# Mutating a nanobody against a GIY-YIG nuclease family protein

The target was a GIY-YIG nuclease family protein from Bacteroidota, possibly a single domain of it: MKTKKELKDIYKEMKFKMGVFQIRNMVNGKIYVEGSLDLVAIWNRHKFQLKMGVHPNEELQNDWKELGEEHFAYEILSEIKQDDTENVDYLKEVRQLELLFIEELQPFDEKGYNRRRRV

The starting design was this nanobody: QVQLVESGGGLVQAGGSLRLSCAASGFTGSDIMNAWFRRAPGKEREFVAAISWSSGARFYTDSVKGRFTISRDHAKNTVSLQMNSLRPEDTAVYYCATTDAEEERLYWGQGTRVTVSA

Modelled complex:
Amino acid sequence: MKTKKELKDIYKEMKFKMGVFQIRNMVNGKIYVEGSLDLVAIWNRHKFQLKMGVHPNEELQNDWKELGEEHFAYEILSEIKQDDTENVDYLKEVRQLELLFIEELQPFDEKGYNRRRRV
Amino acid sequence: QVQLVESGGGLVQAGGSLRLSCAASGFTGSDIMNAWFRRAPGKEREFVAAISWSSGARFYTDSVKGRFTISRDHAKNTVSLQMNSLRPEDTAVYYCATTDAEEERLYWGQGTRVTVSA
Repeated sequence: MKTKKELKDIYKEMKFKMGVFQIRNMVNGKIYVEGSLDLVAIWNRHKFQLKMGVHPNEELQNDWKELGEEHFAYEILSEIKQDDTENVDYLKEVRQLELLFIEELQPFDEKGYNRRRRV
Repeated sequence: QVQLVESGGGLVQAGGSLRLSCAASGFTGSDIMNAWFRRAPGKEREFVAAISWSSGARFYTDSVKGRFTISRDHAKNTVSLQMNSLRPEDTAVYYCATTDAEEERLYWGQGTRVTVSA
């Protein structure tokens, strides 16, 4: 049985996949693009919300319900290497990488599910 | 006005190496992500690698990990992509790109052609 301290030590040594992913509707080609410090956890959250019918993105939720899970792909667009020991603000870097992909892919309107930032 | 100029493309045999360079000018922001994308014949443009200008954090697509290295040189205001162990499927026009978080805009260079022969 592991102690609370031993569990904390194991958690500290875990490496999370950080980067940018997309959810792609394989029928209409629409995409949803997002950056995360934990690409596995964020996908699990999206899947749970979509399966339960409670996803906050209405358009994505509607398409998921109509088409079914098998018509959506989860794709990692880029992940960061975590072998650095430098004092890096990974949240800031992931958000900048997210912006790169948002500007490149323009996942809005007919192309995707992302909402534009407020004008 | 932001300007990006790529250089270093060419013809190389499989297993060879090339170093691409991107000279950048005209930036007004401080939070800059520099990137390389590529477009192979008949394919959509795809991400290759990125580096944060200030922090040096590096990002790669899976197909180039271990073969390509992105770097930056603050003194020369350049970003470079060292491409080793090249394969025919790396054949593409390579584009330098940059974002500025404050401007929320993506700027592109003209591209440089890389051809890898079998």

Every structure and binding outcome described here was computed, not measured. Numbering runs sequentially along each chain rather than by an antibody scheme.

The nanobody sat against a helical stretch of the target. Its Met33, Ala35, Phe37, Phe47 and Phe59 covered a hydrophobic patch around target Leu97 and Leu100. Nearby, binder Ser52 and Ser55 hydrogen-bonded to target Glu93, while binder Asp31 and Arg45 formed salt bridges with target Lys92 and Glu104, respectively.

Each trial modified the working design, the best so far. Mutated residues always belong to the binder, and the residues they touch to the target.

Trial 1. Tryptophan went in place of Arg58, which grazed Ile80 and Lys81, and proline in place of Phe59, which lay against Ile80, Glu93 and Leu97. The variant was predicted to bind far less tightly than the working design. No reliable pose emerged; proline may have distorted the CDR2 backbone.

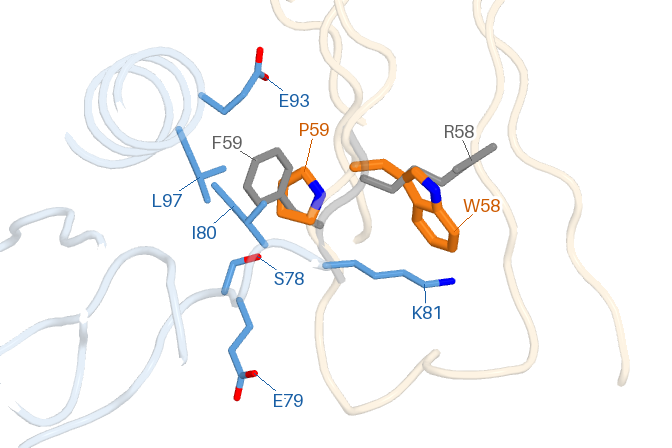
Trp58 and Pro59 near target Ile80, Lys81 and Leu97, with old side chains gray, new ones orange and target residues blue. Throughout, dashed lines are the polar contacts of just the one model drawn; some don't hold up in repeat predictions, and the text doesn't count them.

Trial 2. Tryptophan went in place of Ala35, which touched Leu100, and asparagine in place of Leu106, which touched target Glu103 and Glu104. Following these mutations, predicted binding was greatly reduced. The variant could not be placed reliably, perhaps because tryptophan overfilled alanine's space.

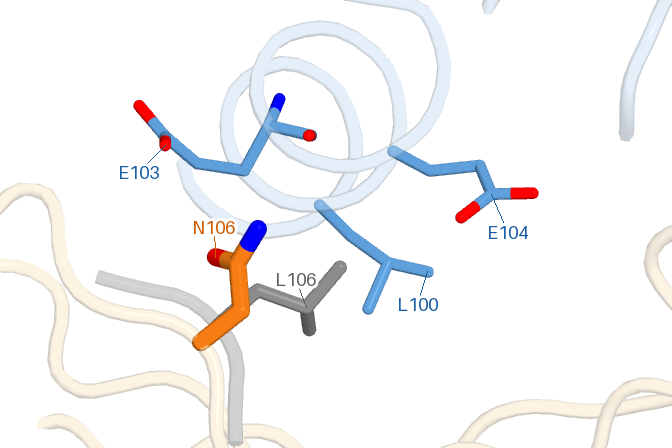
Asn106, overlaid on the earlier pose, near target Leu100, Glu103 and Glu104.

Trial 3. Threonine went in place of Asp31, partner of Lys92 and Gln96; arginine in place of Phe59, on Ile80 and Leu97; and leucine in place of Thr99, on Leu100. Together they were expected to lower affinity sharply. No dependable pose resulted. Losing a salt bridge and bringing charge onto a hydrophobic patch were both plausible costs.

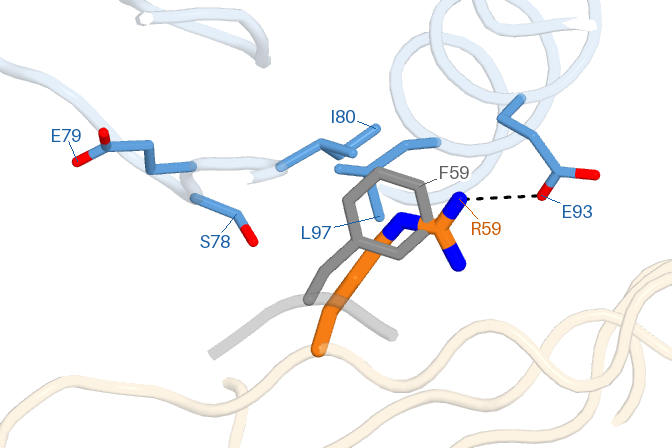
Arg59 near target Ile80, Glu93 and Leu97.

Trial 4. Histidine went in place of Met33, which rested on Gln96 and Leu97, with phenylalanine and serine in place of the peripheral Asp100 and Ala101. I'd call the set a heavy loser for predicted binding. Its placement was uncertain, but polar histidine may have suited Leu97 poorly.

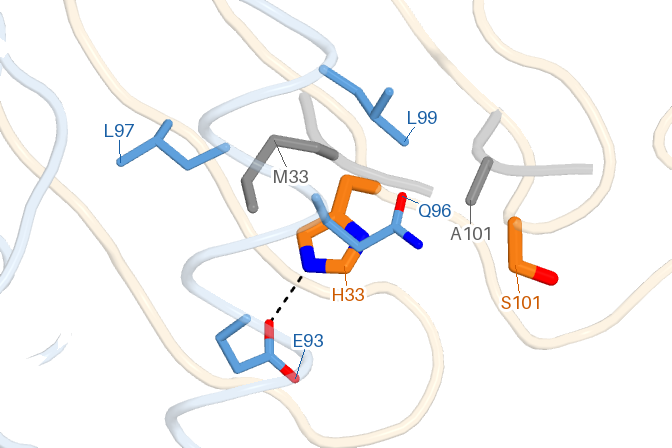
His33 and Ser101 near target Gln96, Leu97 and Leu99.

Trial 5. Threonine went in place of Arg58, which skimmed Ile80 and Lys81, and methionine in place of Phe59, on Ile80, Glu93 and Leu97. The variant was predicted to bind more tightly and became the working design. Met59 kept the Ile80 and Leu97 contacts, and Thr58 made a backbone-to-backbone hydrogen bond with Lys81, possibly outweighing a lost salt bridge from binder Lys65 to target Glu79.

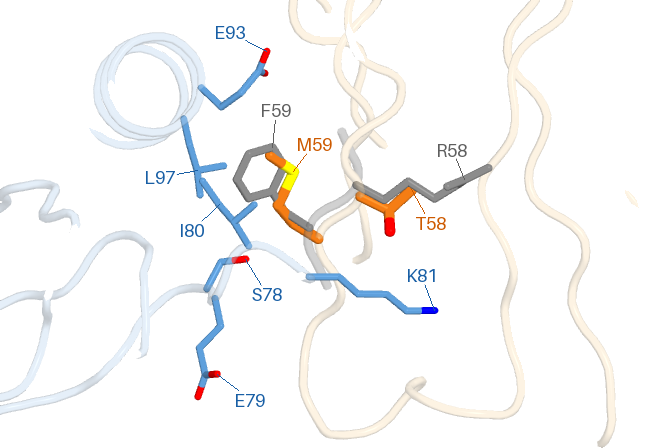
Met59 and Thr58 near target Ile80, Lys81 and Leu97.

Trial 6. Leucine went in place of Ala35, which met Leu100, and tyrosine in place of Ala50, which hardly reached it. Following this pair, modelled binding was reduced. Both new residues touched Leu100, and Tyr50 also Leu97, but the nanobody shifted and its Met33 lost target Gln96 and Leu97. The added bulk probably displaced existing packing.

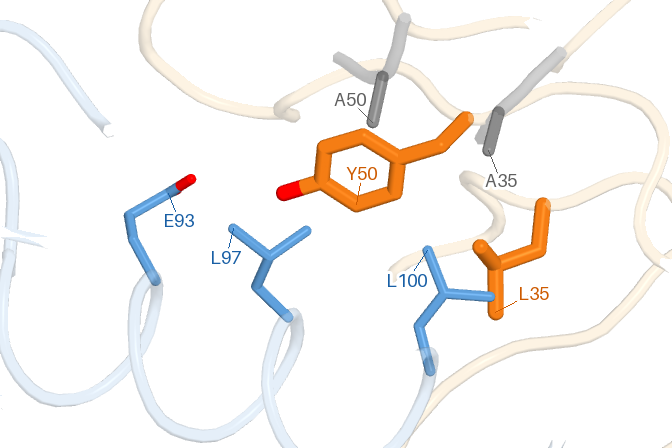
Tyr50 and Leu35 near target Leu97 and Leu100.

Trial 7. Serine went in place of Asp31, which paired with Lys92, and arginine in place of Met33, on Gln96 and Leu97. These mutations were expected to lower affinity greatly. No trustworthy pose remained; removing an acid and adding a base near target Lys92 may have been unfavorable.

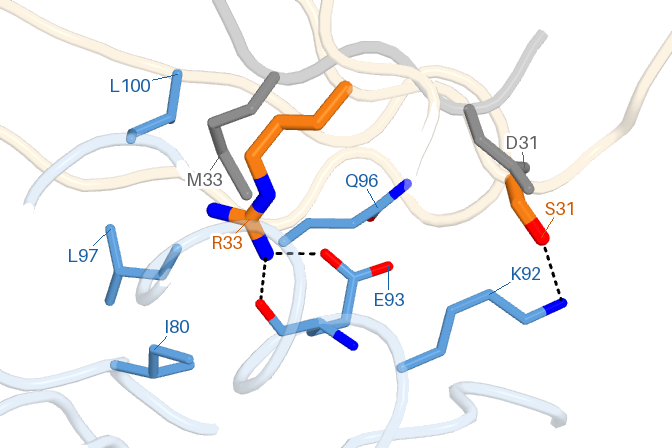
Arg33 and Ser31 near target Lys92, Gln96 and Leu97.

Trial 8. Isoleucines went in place of Asp31 and Ser55, partners of Lys92 and Glu93 respectively, and histidine in place of Ser54, which brushed both. I'd call this a large predicted loss for binding. In a shifted pose, Ile31 had no lasting contact, His54 grazed Glu93, and Ile55 lay on Thr85 and Val88. The new packing apparently could not repay the lost polar bonds.

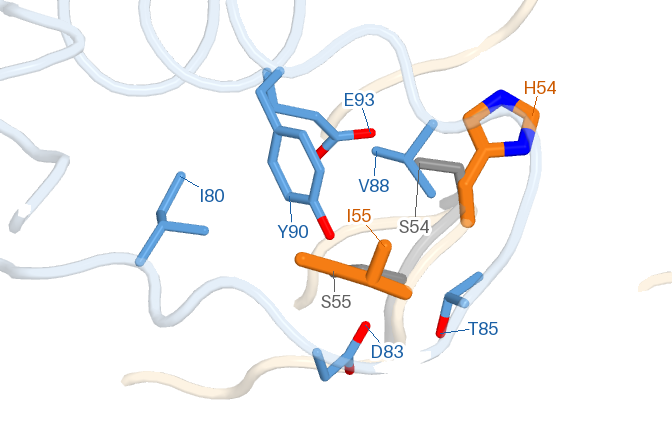
Ile55 and His54 near target Thr85, Val88 and Glu93, with the old binder overlaid on the new pose.

Trial 9. Isoleucine went in place of Ala35, on Leu100, and leucine in place of Ser52, which hydrogen-bonded to Glu93. The variant was predicted to bind much less tightly. It had no reliable pose, possibly because isoleucine crowded Leu100 or because leucine lacks serine's hydroxyl.

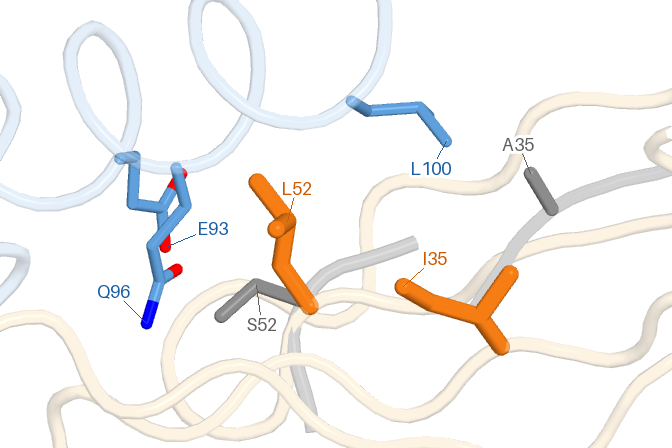
Leu52 and Ile35 near target Glu93 and Leu100.

Trial 10. Arginine went in place of Ile32, which grazed Gln96; leucine in place of Ala101, which grazed Leu99; and valine in place of Leu106, on target Glu103 and Glu104. Following these mutations, predicted binding was enhanced, and all three were kept. Arg32 stayed peripheral, Leu101 reached Lys92, Arg95 and Gln96, and Val106 met Leu99, Leu100 and Glu103. Fuller CDR3 packing along the helix likely helped, although binder Thr58 lost its backbone bond.

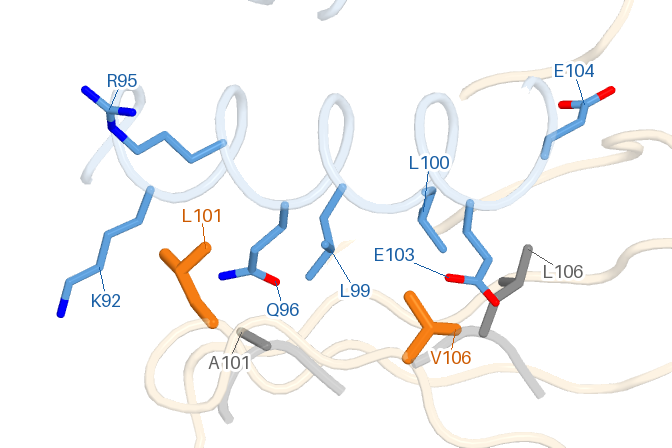
Val106 and Leu101 near target Lys92, Arg95, Leu99 and Leu100.

Trial 11. Lysine went in place of Arg32 and tyrosine in place of Arg105, which only brushed Gln96 and Leu99, respectively. The pair was expected to leave affinity about intact and was not kept. Lys32 gained a backbone hydrogen bond to Gln96 and Tyr105 remained marginal, suggesting that neither side chain mattered much.

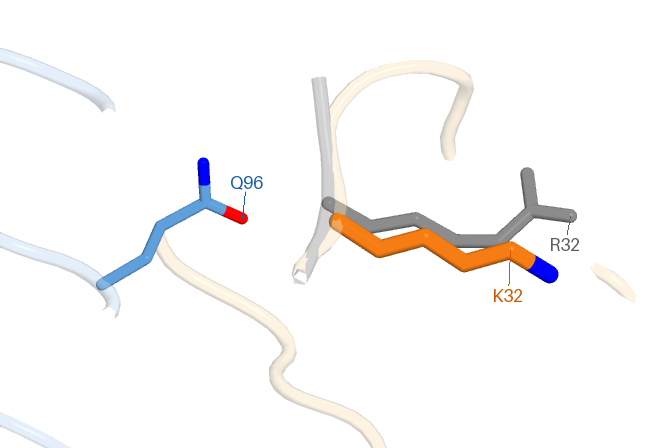
Lys32 near target Gln96.

Trial 12. Serine went in place of Asp31, the partner of Lys92, and asparagine in place of Thr99, which bonded to Gln96 and touched Leu99 and Leu100. I'd call the pair a loser for predicted binding. Both new residues hydrogen-bonded to Gln96, which seemingly did not offset losing the Lys92 salt bridge and threonine's Leu100 contact.

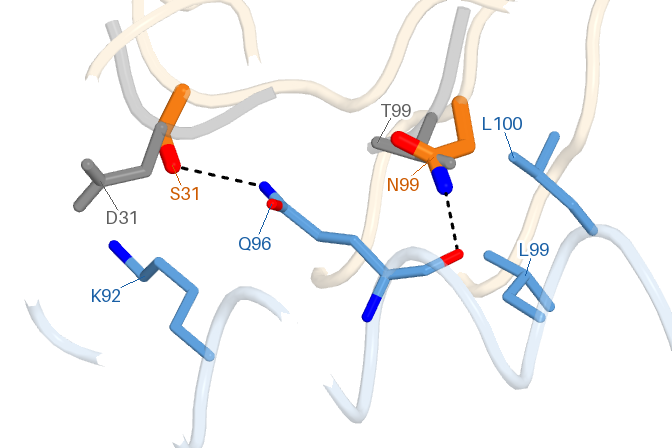
Asn99 and Ser31 near target Lys92, Gln96 and Leu100.

Trial 13. Aspartates went in place of Ser30, which had no steady partner, and binder Glu104, which paired with Arg117; phenylalanine returned in place of Met59, on Ile80 and Leu97. The variant was predicted to bind about as tightly and was set aside. Asp30 stayed free, Phe59 matched methionine's contacts, and Asp104 lost the salt bridge, which may have contributed little.

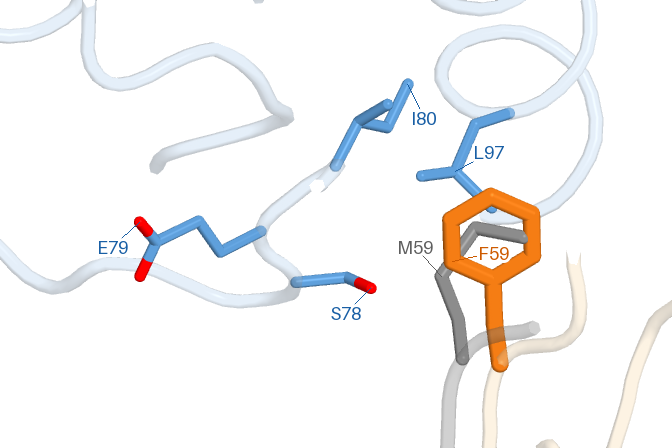
Phe59 near target Ile80 and Leu97.

Trial 14. Leucine went in place of Ala57, which scarcely reached Glu93, and serine in place of Asp100, which skimmed Leu99. Following these mutations, computed binding was enhanced, and both were carried forward. Ser100 remained marginal, while Leu57 settled against Tyr90 and binder Arg32 gained a backbone hydrogen bond to target Gln96. Covering the aromatic ring plausibly helped.

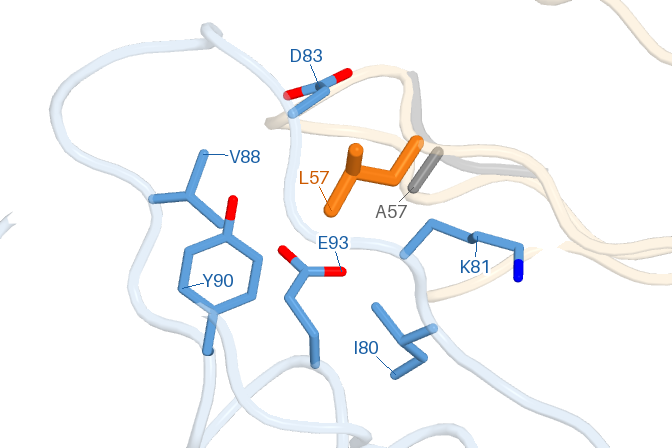
Leu57 near target Val88, Tyr90 and Glu93.

Trial 15. Glutamate went in place of Asp31, paired with Lys92; valine in place of Ala35, on Leu100; and threonine in place of Ser100, beside Leu99. The set was expected to lower affinity severely. Val35 and Thr100 kept similar contacts, but Glu31 lost the salt bridge, and binder Arg32 and Met33 lost backbone bonds to target Gln96. CDR1 apparently needed a precise fit as well as matching charge.

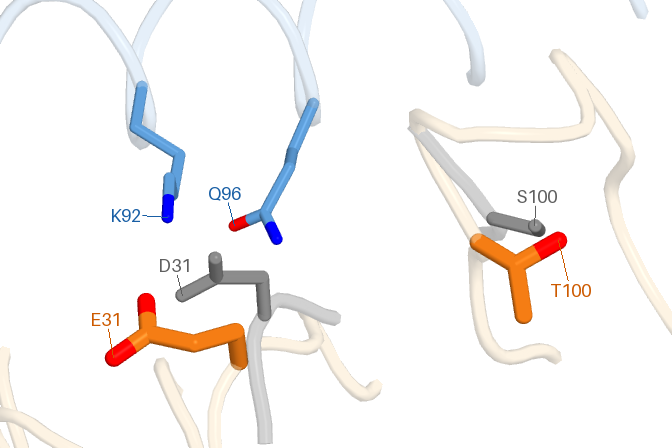
Glu31 and Thr100 near target Lys92 and Gln96.

Trial 16. Leucine went in place of Met33, which touched Glu93, Gln96, Leu97 and Leu100, and threonine in place of Asn34, which had no steady contact. I'd call the pair a winner for predicted binding, and both joined the working design. Leu33 held Gln96 and Leu97, while Thr34 stayed off the target. Binder Phe47, Ser54 and Trp108 gained contacts with target Leu100, Glu93 and Glu104, respectively, suggesting better overall seating.

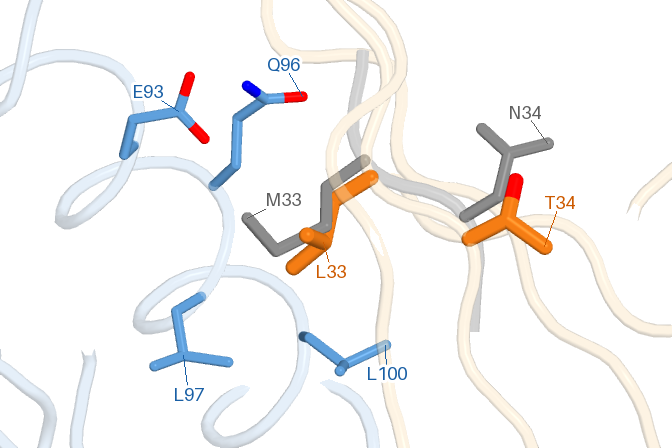
Leu33 and Thr34 with target Gln96, Leu97 and Leu100.

Trial 17. Lysine went in place of Ser55, which touched Val88 and bonded to Glu93, and tryptophan in place of Leu57, on Tyr90. The variant was predicted to bind far less tightly. Lys55 formed a salt bridge with Glu93, and Trp57 spread over Ile80, Tyr90 and Glu93. However, binder Arg32 and Leu33 lost their bonds to target Gln96, and binder Ala35 left target Leu100, so gains at the edge may have unseated the center.

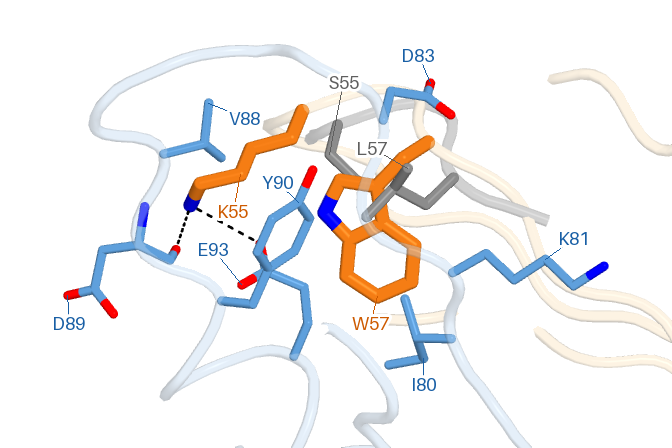
Trp57 and Lys55 near target Val88, Tyr90 and Glu93.

Trial 18. Arginine went in place of Ser100, which grazed Leu99, and aspartate in place of binder Glu104, which paired with Arg117. Following these mutations, predicted binding was essentially unaltered, and neither was kept. Arg100 remained marginal and Asp104 retained the salt bridge, probably leaving the interface much the same.

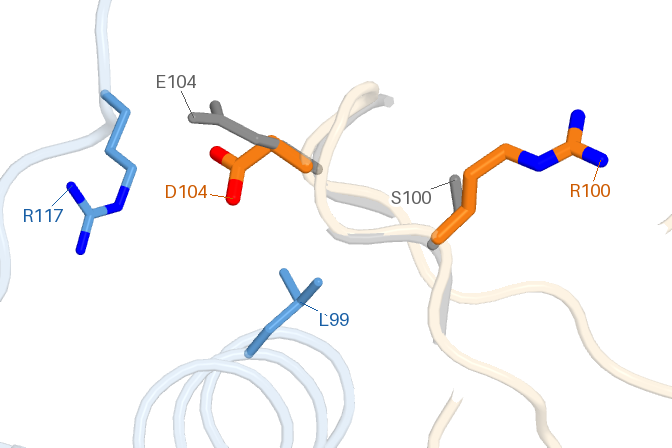
Asp104 and Arg100 near target Leu99 and Arg117.

The best design came from trial 16, with a confidently modelled interface and far better predicted binding than the start. It carried Arg32, Leu33, Thr34, Leu57, Thr58, Met59, Ser100, Leu101 and Val106: QVQLVESGGGLVQAGGSLRLSCAASGFTGSDRLTAWFRRAPGKEREFVAAISWSSGLTMYTDSVKGRFTISRDHAKNTVSLQMNSLRPEDTAVYYCATTSLEEERVYWGQGTRVTVSA

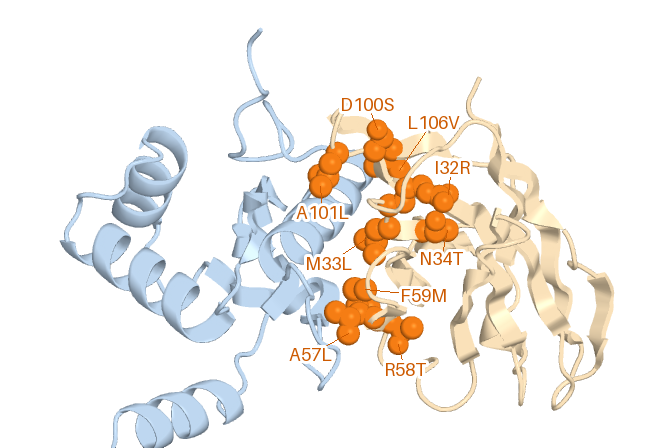
The final complex, with the target pale blue, the binder pale orange and side chains that differ from the start as orange spheres.

Because mutations always came in groups, preferences at single positions are inferences. The predictions favored hydrophobic binder side chains of moderate size: leucine at 33 against target Leu97, leucine at 57 against Tyr90, methionine or phenylalanine at 59 against Ile80 and Leu97, and Leu101 and Val106 along the helix. Target Leu100 was best served by a small alanine at binder position 35, alongside Phe37 and Phe47.

Around this core, they favored short polar side chains: binder Asp31 for target Lys92, serines at 52, 54 and 55 for target Glu93, and Thr99 for target Gln96. Binder positions 30, 104 and 105 appeared more tolerant. The predictions argued against enlarging binder Ala35, replacing Asp31 even with glutamate, putting polar or charged residues at 33 or 59, and adding bulk that gains local contacts at the expense of the central helix.